# Nanobody variants against a cullin neddylation domain

The target is a cullin neddylation domain-containing protein from Protostomia.

Target sequence: MGDCVQLRILRTQEAIVKILKMRKRLSNAQLQTELVEMLKNMFLPSKKLIKEQIEWLIEHKYMRRDEDSINVFVYMA

Starting nanobody, numbered sequentially along the chain: EVQLVESGGGLVQPGGSLRLSCAASGRTLSNYVLGWFRQAPGQEREFVALIEWDDGDTDYSDSAKGRFTISRDNAKNTVYLQMNSLKPEDTGVYFCAADPADSTKPGYWGQGTQVTVSS

Co-folded model of the target and the binder:
Amino acid sequence: MGDCVQLRILRTQEAIVKILKMRKRLSNAQLQTELVEMLKNMFLPSKKLIKEQIEWLIEHKYMRRDEDSINVFVYMA
Amino acid sequence: EVQLVESGGGLVQPGGSLRLSCAASGRTLSNYVLGWFRQAPGQEREFVALIEWDDGDTDYSDSAKGRFTISRDNAKNTVYLQMNSLKPEDTGVYFCAADPADSTKPGYWGQGTQVTVSS
């Protein structure tokens, strides 16, 4: 009982943005692997949580899907 | 090498439905992500929907959610896009795409199938 839902949401979003800033572009599989590794000492993010935060970040223009690759995300500055 | 052939496009009235098919050949689709982009004249290509071949997990663009359903038939190596409640803004060329799930290199594309929503 150490985590609240809002903290997990924030940490997941921050981690995704940090990974995207560093990599610039990567596949969904690569993103999930790095995200789990980055968050491993705090909590294990569910697939649903990850999807929800990716959708939020795309809607708010932090990232986009690549125009030429169905499974690749690209950082938006 | 994967070859993708789209079919099922056509002219339909607003509110109508179409089902697009994308038949894949050349290799098994294990560890692939398949899906659909669309492009209207003068517009950038837009993500529509995807399906992960191995586990069937799906994702949709905001414009597709609630109206479109992506699915697969393992035996036929085929992906479908069921498009309901079609609107004029859905008009465009719909391209099937297939990428290896663990790579950022460009994958394979179909030739496209035209969808026109007009009265």

All structures and binding effects described here are computed, and none is measured.

## CDR1 and the middle of CDR3

The first variant, Y32F, is predicted to leave binding about the same. This CDR1 position makes no lasting contact with the target, with or without the tyrosine hydroxyl. Binder A101 gains a backbone hydrogen bond to target S27, to no evident benefit, and the starting design remains the incumbent.

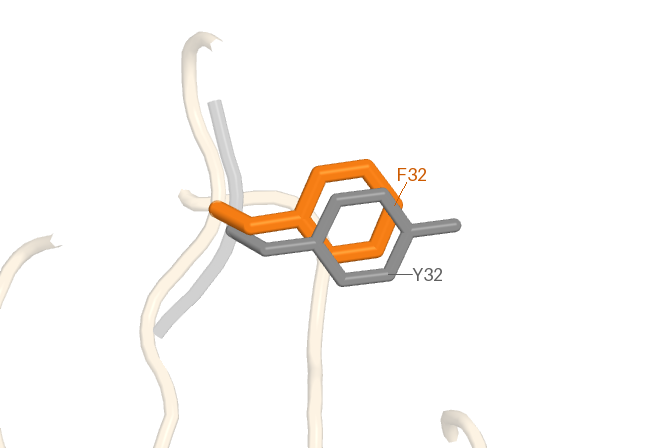
Y32F has no target residue near enough to draw; close-ups show the old side chain in gray, the new one in orange and target residues in blue. These views use one predicted model apiece and draw its polar contacts as dashes; the description keeps to bonds found in a majority of the models.

S103I, in CDR3, is predicted to impair binding severely. The serine only grazes target S27, N71 and V72, yet with isoleucine the nanobody cannot be placed reliably on the target. A bulky, branched side chain may crowd this spot or disturb the shape of the loop.

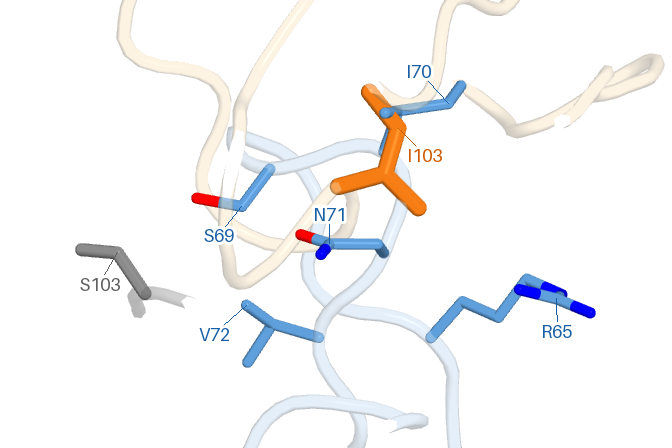
S103I, laid onto the incumbent's pose, with target R65, S69, I70, N71 and V72.

For D57W+S103T+T104P, the prediction is impaired binding. In the incumbent, CDR2 residue D57 forms salt bridges with target K47 and K51. In CDR3, T104 packs against target L26, S27 and V72 and hydrogen-bonds through its backbone to R25, while S103 makes only light contact. The variant has no dependable pose. Lost charge pairing, added branching and a backbone stiffened by proline are all possible causes, and this variant cannot separate them.

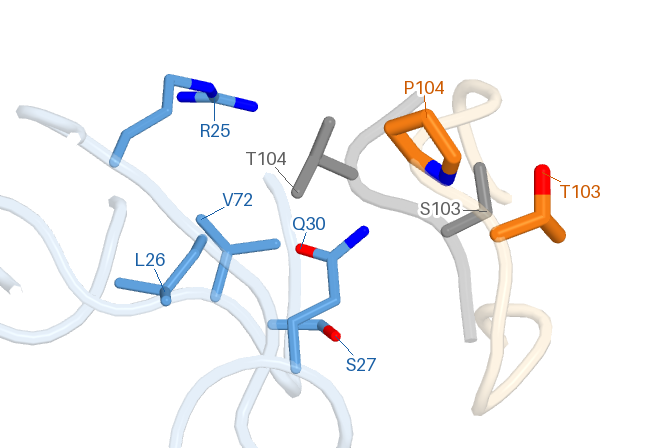
S103T and T104P, laid onto the incumbent's pose, with target R25, L26, S27, Q30 and V72.

## The CDR2 side

L50Q is predicted to impair binding. The leucine rests against target I70, a natural pairing of two aliphatic side chains, and with glutamine the binding mode becomes uncertain. A polar amide may cover the isoleucine less well.

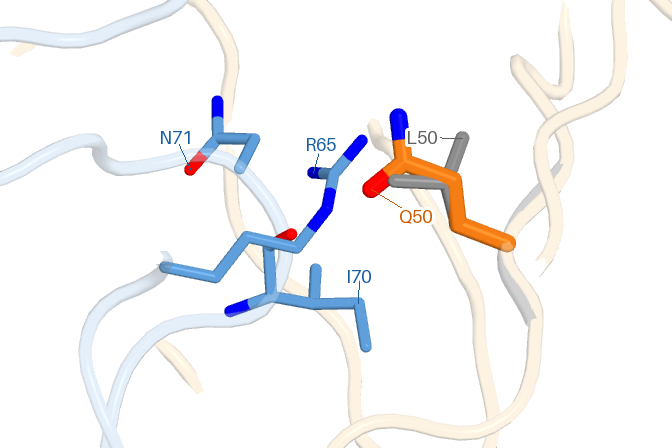
L50Q, laid onto the incumbent's pose, with target R65, I70 and N71.

With D59R, predicted binding is also impaired. Binder D59 sits amid mixed charges, forming a salt bridge with target R65 while lying near the like-charged E55. Arginine could in principle pair with E55, but no convincing complex emerges. Its length and positive charge may fit poorly beside target R65 and K51.

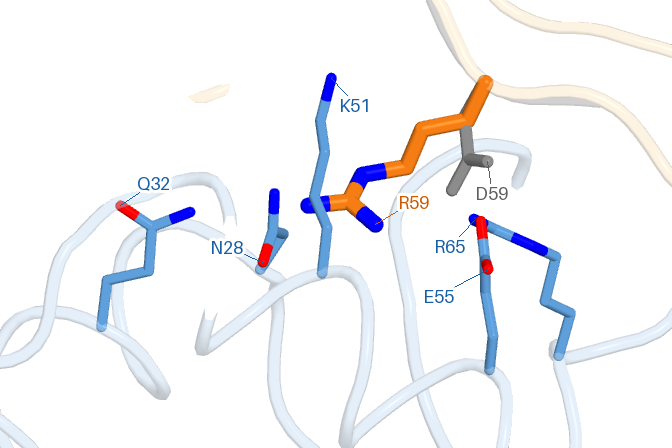
D59R, laid onto the incumbent's pose, with target N28, Q32, K51, E55 and R65.

D57Y is predicted to impair binding. Tyrosine cannot reproduce the aspartate's salt bridges to target K47 and K51, and the pose is no longer well defined. Because this edit stands alone, it suggests more directly that these two helix lysines prefer a small acidic partner to an aromatic ring.

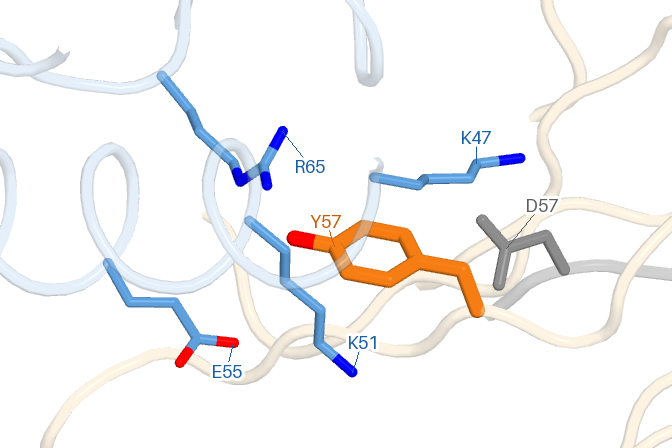
D57Y with target K47, K51, E55 and R65.

## CDR3 and the target loop around I70

Binding is predicted to be impaired by A101L. The alanine hydrogen-bonds to target N71 through its backbone, which leucine could also do, yet the variant finds no trustworthy pose. The larger side chain may keep CDR3 from approaching N71 in the same way.

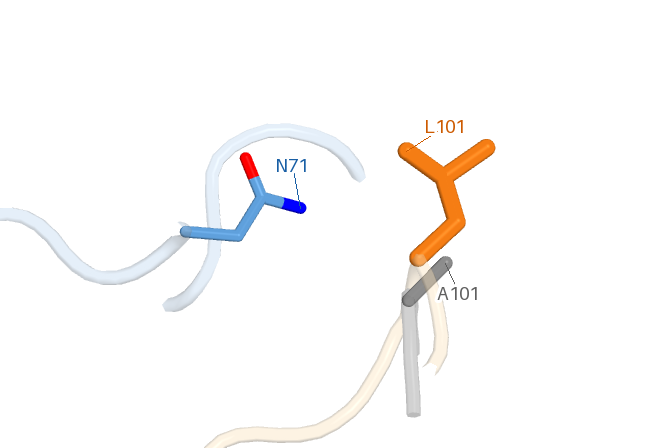
A101L with target N71.

D99S is predicted to improve binding, and this variant becomes the incumbent. The aspartate packs against target S69 and I70 and hydrogen-bonds to the I70 backbone, whereas serine just brushes I70 and N71. In the framework, binder F37 also loses contact with target S69, and binder F47 with target I70.

These losses do not explain the gain. One possibility is that burying a carboxylate beside a target loop already rich in acids (D66, E67 and D68) costs more than its contacts return, a cost that a small neutral residue avoids.

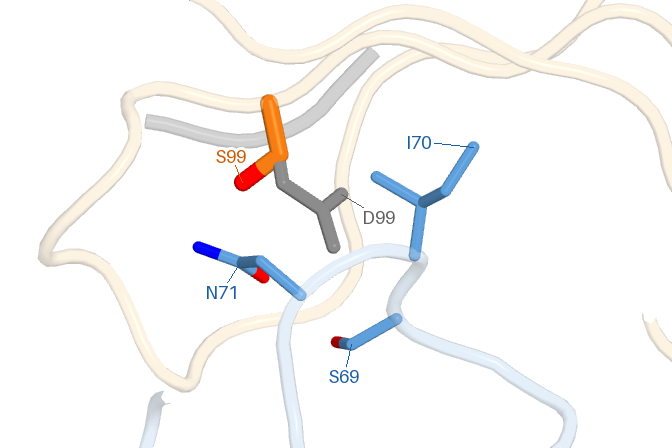
D99S with target S69, I70 and N71.

## The charged patch opposite CDR2

D59S has little predicted effect on binding and is not kept. Serine gives up both the salt bridge to target R65 and the unfavorable approach to E55, leaving faint contact with those two and K51. Binder T104 also slips off target L26. The lost attraction and the relieved repulsion may roughly cancel. Since the acid is dispensable, the trouble with D59R probably comes from what arginine adds.

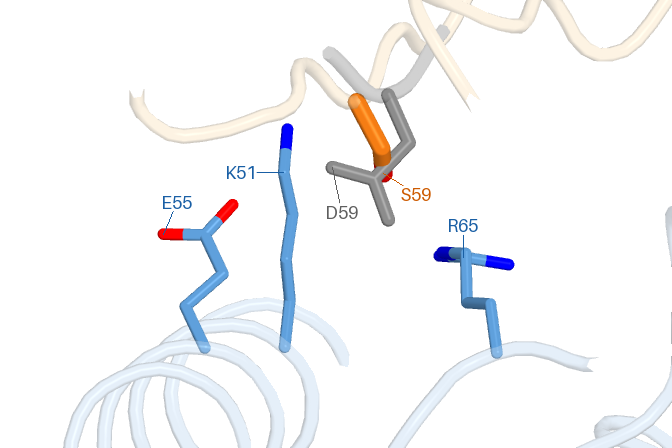
D59S with target K51, E55 and R65.

## The second half of CDR3

S103M is predicted to impair binding sharply. In the present incumbent, S103 makes a backbone hydrogen bond to target N71, and with methionine the complex has no reliable arrangement. Methionine is flexible and unbranched but fares much as isoleucine does, so size or the loss of the hydroxyl is a likelier problem than branching alone.

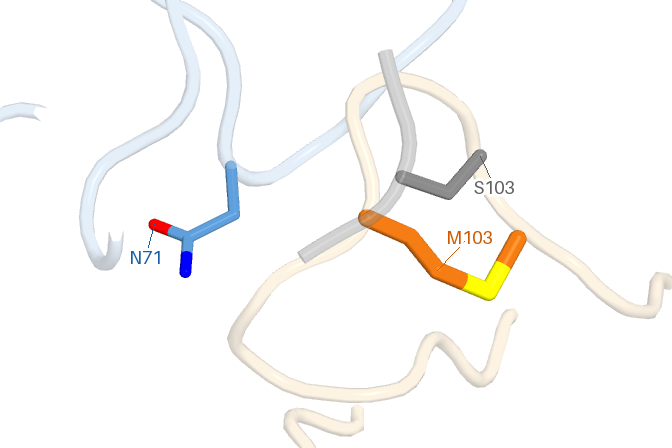
S103M with target N71.

The prediction for G107N is improved binding, and the edit joins D99S in a new incumbent. Glycine hardly reaches target D68 and S69. Asparagine makes a backbone-to-backbone hydrogen bond with D68, adds side-chain hydrogen bonds to the backbone of D68 and I70, and packs against S69 and I70. A short, neutral amide seems well suited to gripping this loop's exposed backbone without adding negative charge. Elsewhere, binder D59 comes to rest against target K51, and binder T104 loses its packing on target L26.

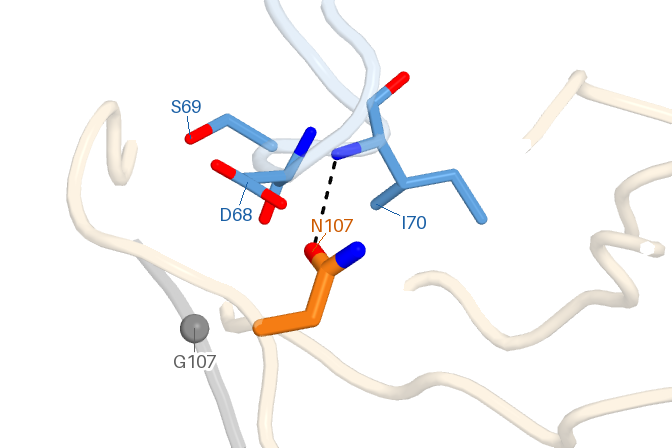
G107N with target D68, S69 and I70.

## CDR2 and CDR1

L50F is predicted to impair binding. Phenylalanine packs against target I70 just as leucine does, so the contacts offer no clear explanation. A rigid ring may fit this space less comfortably than an aliphatic chain, and hydrophobicity alone is evidently not enough.

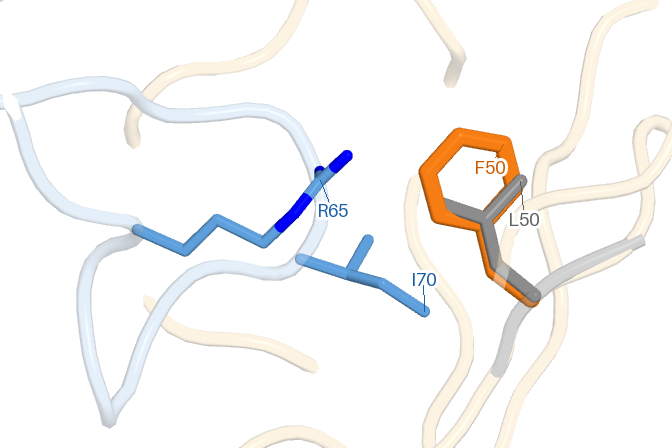
L50F with target R65 and I70.

Y32F, now made on the incumbent carrying D99S+G107N, again leaves predicted binding essentially unchanged. Neither ring engages the target consistently, and the tyrosine stays.

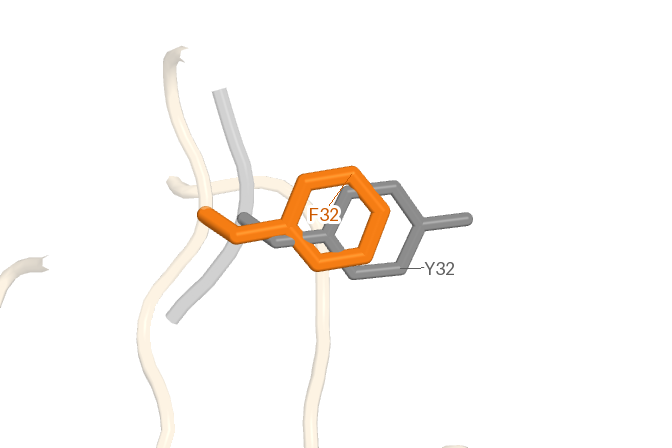
Y32F, with no target residue near enough to draw.

S30N likewise makes no appreciable difference to predicted binding and is dropped. Neither serine nor asparagine at this CDR1 position holds a contact with the target, so the new amide has no partner there.

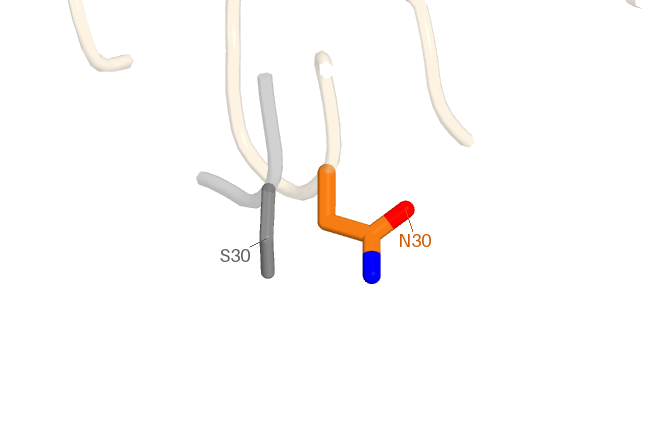
S30N, with no target residue near enough to draw.

## CDR3 and neighboring sites

With T104D, binding is predicted to stay about level. The threonine here packs against target S27 and V72 and makes a backbone hydrogen bond to S69, while aspartate only skims all three. The threonine's contacts therefore seem to contribute little, or their loss is offset in a way the contacts do not show. The incumbent is unchanged.

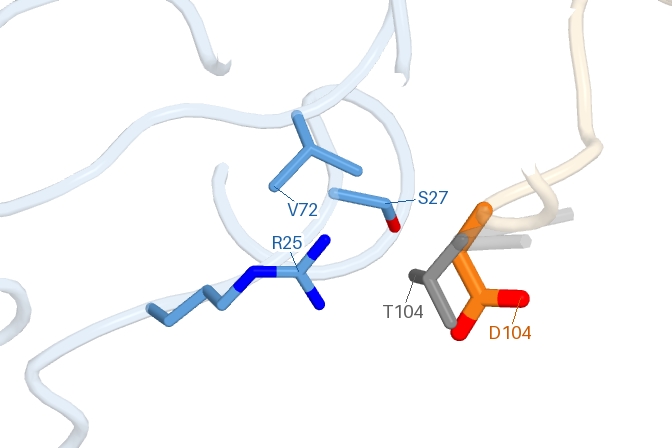
T104D with target R25, S27 and V72.

S99W is predicted to impair binding greatly. In the incumbent, the serine now hydrogen-bonds to target N71, and tryptophan leaves the nanobody without a settled pose. Together with D99S, this suggests a tight site that suits a small, neutral residue and has no room for an indole ring.

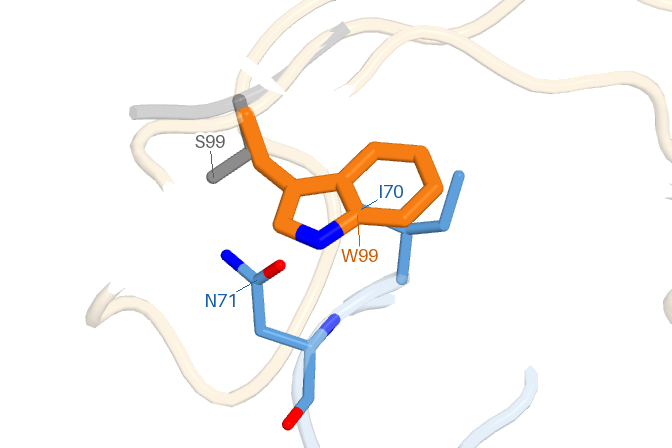
S99W, laid onto the incumbent's pose, with target I70 and N71.

G35I+T58Q+K105Y also brings a large predicted impairment of binding. In the incumbent, G35 in CDR1 lightly touches target I70, T58 in CDR2 makes a backbone hydrogen bond to target K51, and K105 in CDR3 makes one to target S69. No credible pose is found for the variant. Isoleucine could crowd I70, and tyrosine removes a positive charge near the acidic target loop, but no single edit can be blamed.

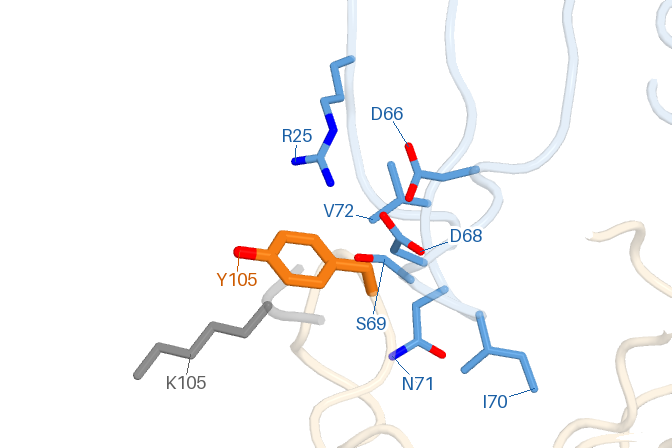
K105Y, laid onto the incumbent's pose, with target R25, D66, D68, S69, I70, N71 and V72.

L50R+T58Q+T104Q is predicted to improve binding, and all three edits are carried forward. Binder Q104 trades the threonine's contacts with target S27 and S69 for a backbone hydrogen bond to R25, packing on L26 and a hydrogen bond to Q30, while staying against V72. Glutamine's length plausibly lets it lie along the target strand and still reach the helix.

Binder R50 keeps the packing on target I70, perhaps through its aliphatic stem, although its charge lies near target R65. Binder Q58 retains the backbone bond to target K51. Nearby, binder D59 loses its salt bridge to R65 and turns its packing on K51 into a salt bridge, and binder K65 gains packing against target E55.

Position 104 shows the most new contacts, but the credit belongs to the three edits together. T58Q appears in both this variant and the previous one, so it is at least tolerated in some settings.

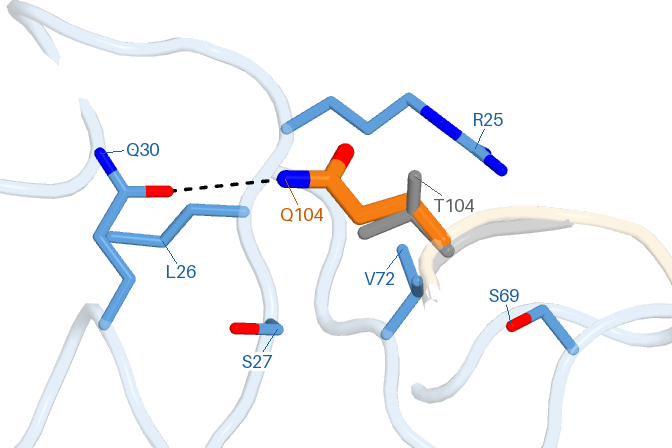
T104Q with target R25, L26, S27, Q30, S69 and V72.

## The whole interface

The best design overall carries L50R+T58Q+D99S+T104Q+G107N. It is predicted to bind far better than the starting nanobody, with moderate confidence in the modelled interface.

Final sequence: EVQLVESGGGLVQPGGSLRLSCAASGRTLSNYVLGWFRQAPGQEREFVARIEWDDGDQDYSDSAKGRFTISRDNAKNTVYLQMNSLKPEDTGVYFCAASPADSQKPNYWGQGTQVTVSS

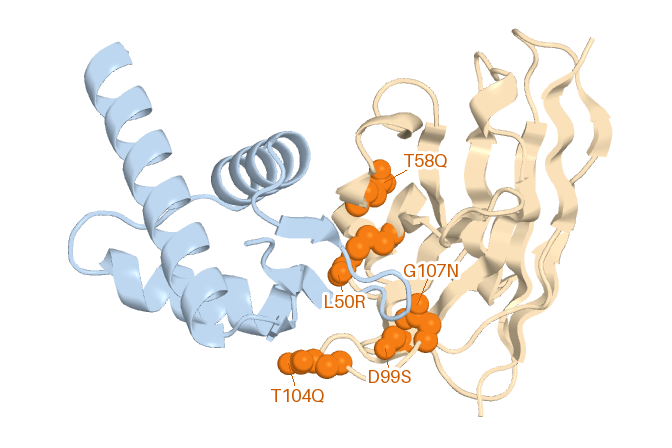
The final complex, with the target in pale blue, the binder in pale orange and the side chains that differ from the start as orange spheres.

## What this target wants from a binder

The predictions favor a binder that closely surrounds the target loop from E67 to N71. Binder V33, F37 and R50 cover target I70, while framework R45 and W109 meet target D68. CDR3 supplies a network of hydrogen bonds, many through its backbone. It does best with a small neutral serine at 99, small residues at 101 and 103, and asparagine at 107 to hold the target's backbone. Glutamine at 104, reaching target R25, L26 and Q30, is favored as part of a combination.

On the helical side, the predictions favor keeping the acids at binder 55 and 57 opposite target K47 and K51, though only 57 is probed by edits. Position 59 accepts aspartate or serine. Position 50 suits leucine, or arginine alongside Q58 and Q104, which suggests a need for a flexible aliphatic stretch against I70. The edits tried at binder 30 and 32 make little difference.

The choices to avoid, according to these predictions, are bulky side chains at binder 99, 101 and 103, an aromatic ring at 57, arginine at 59, and glutamine or phenylalanine at 50.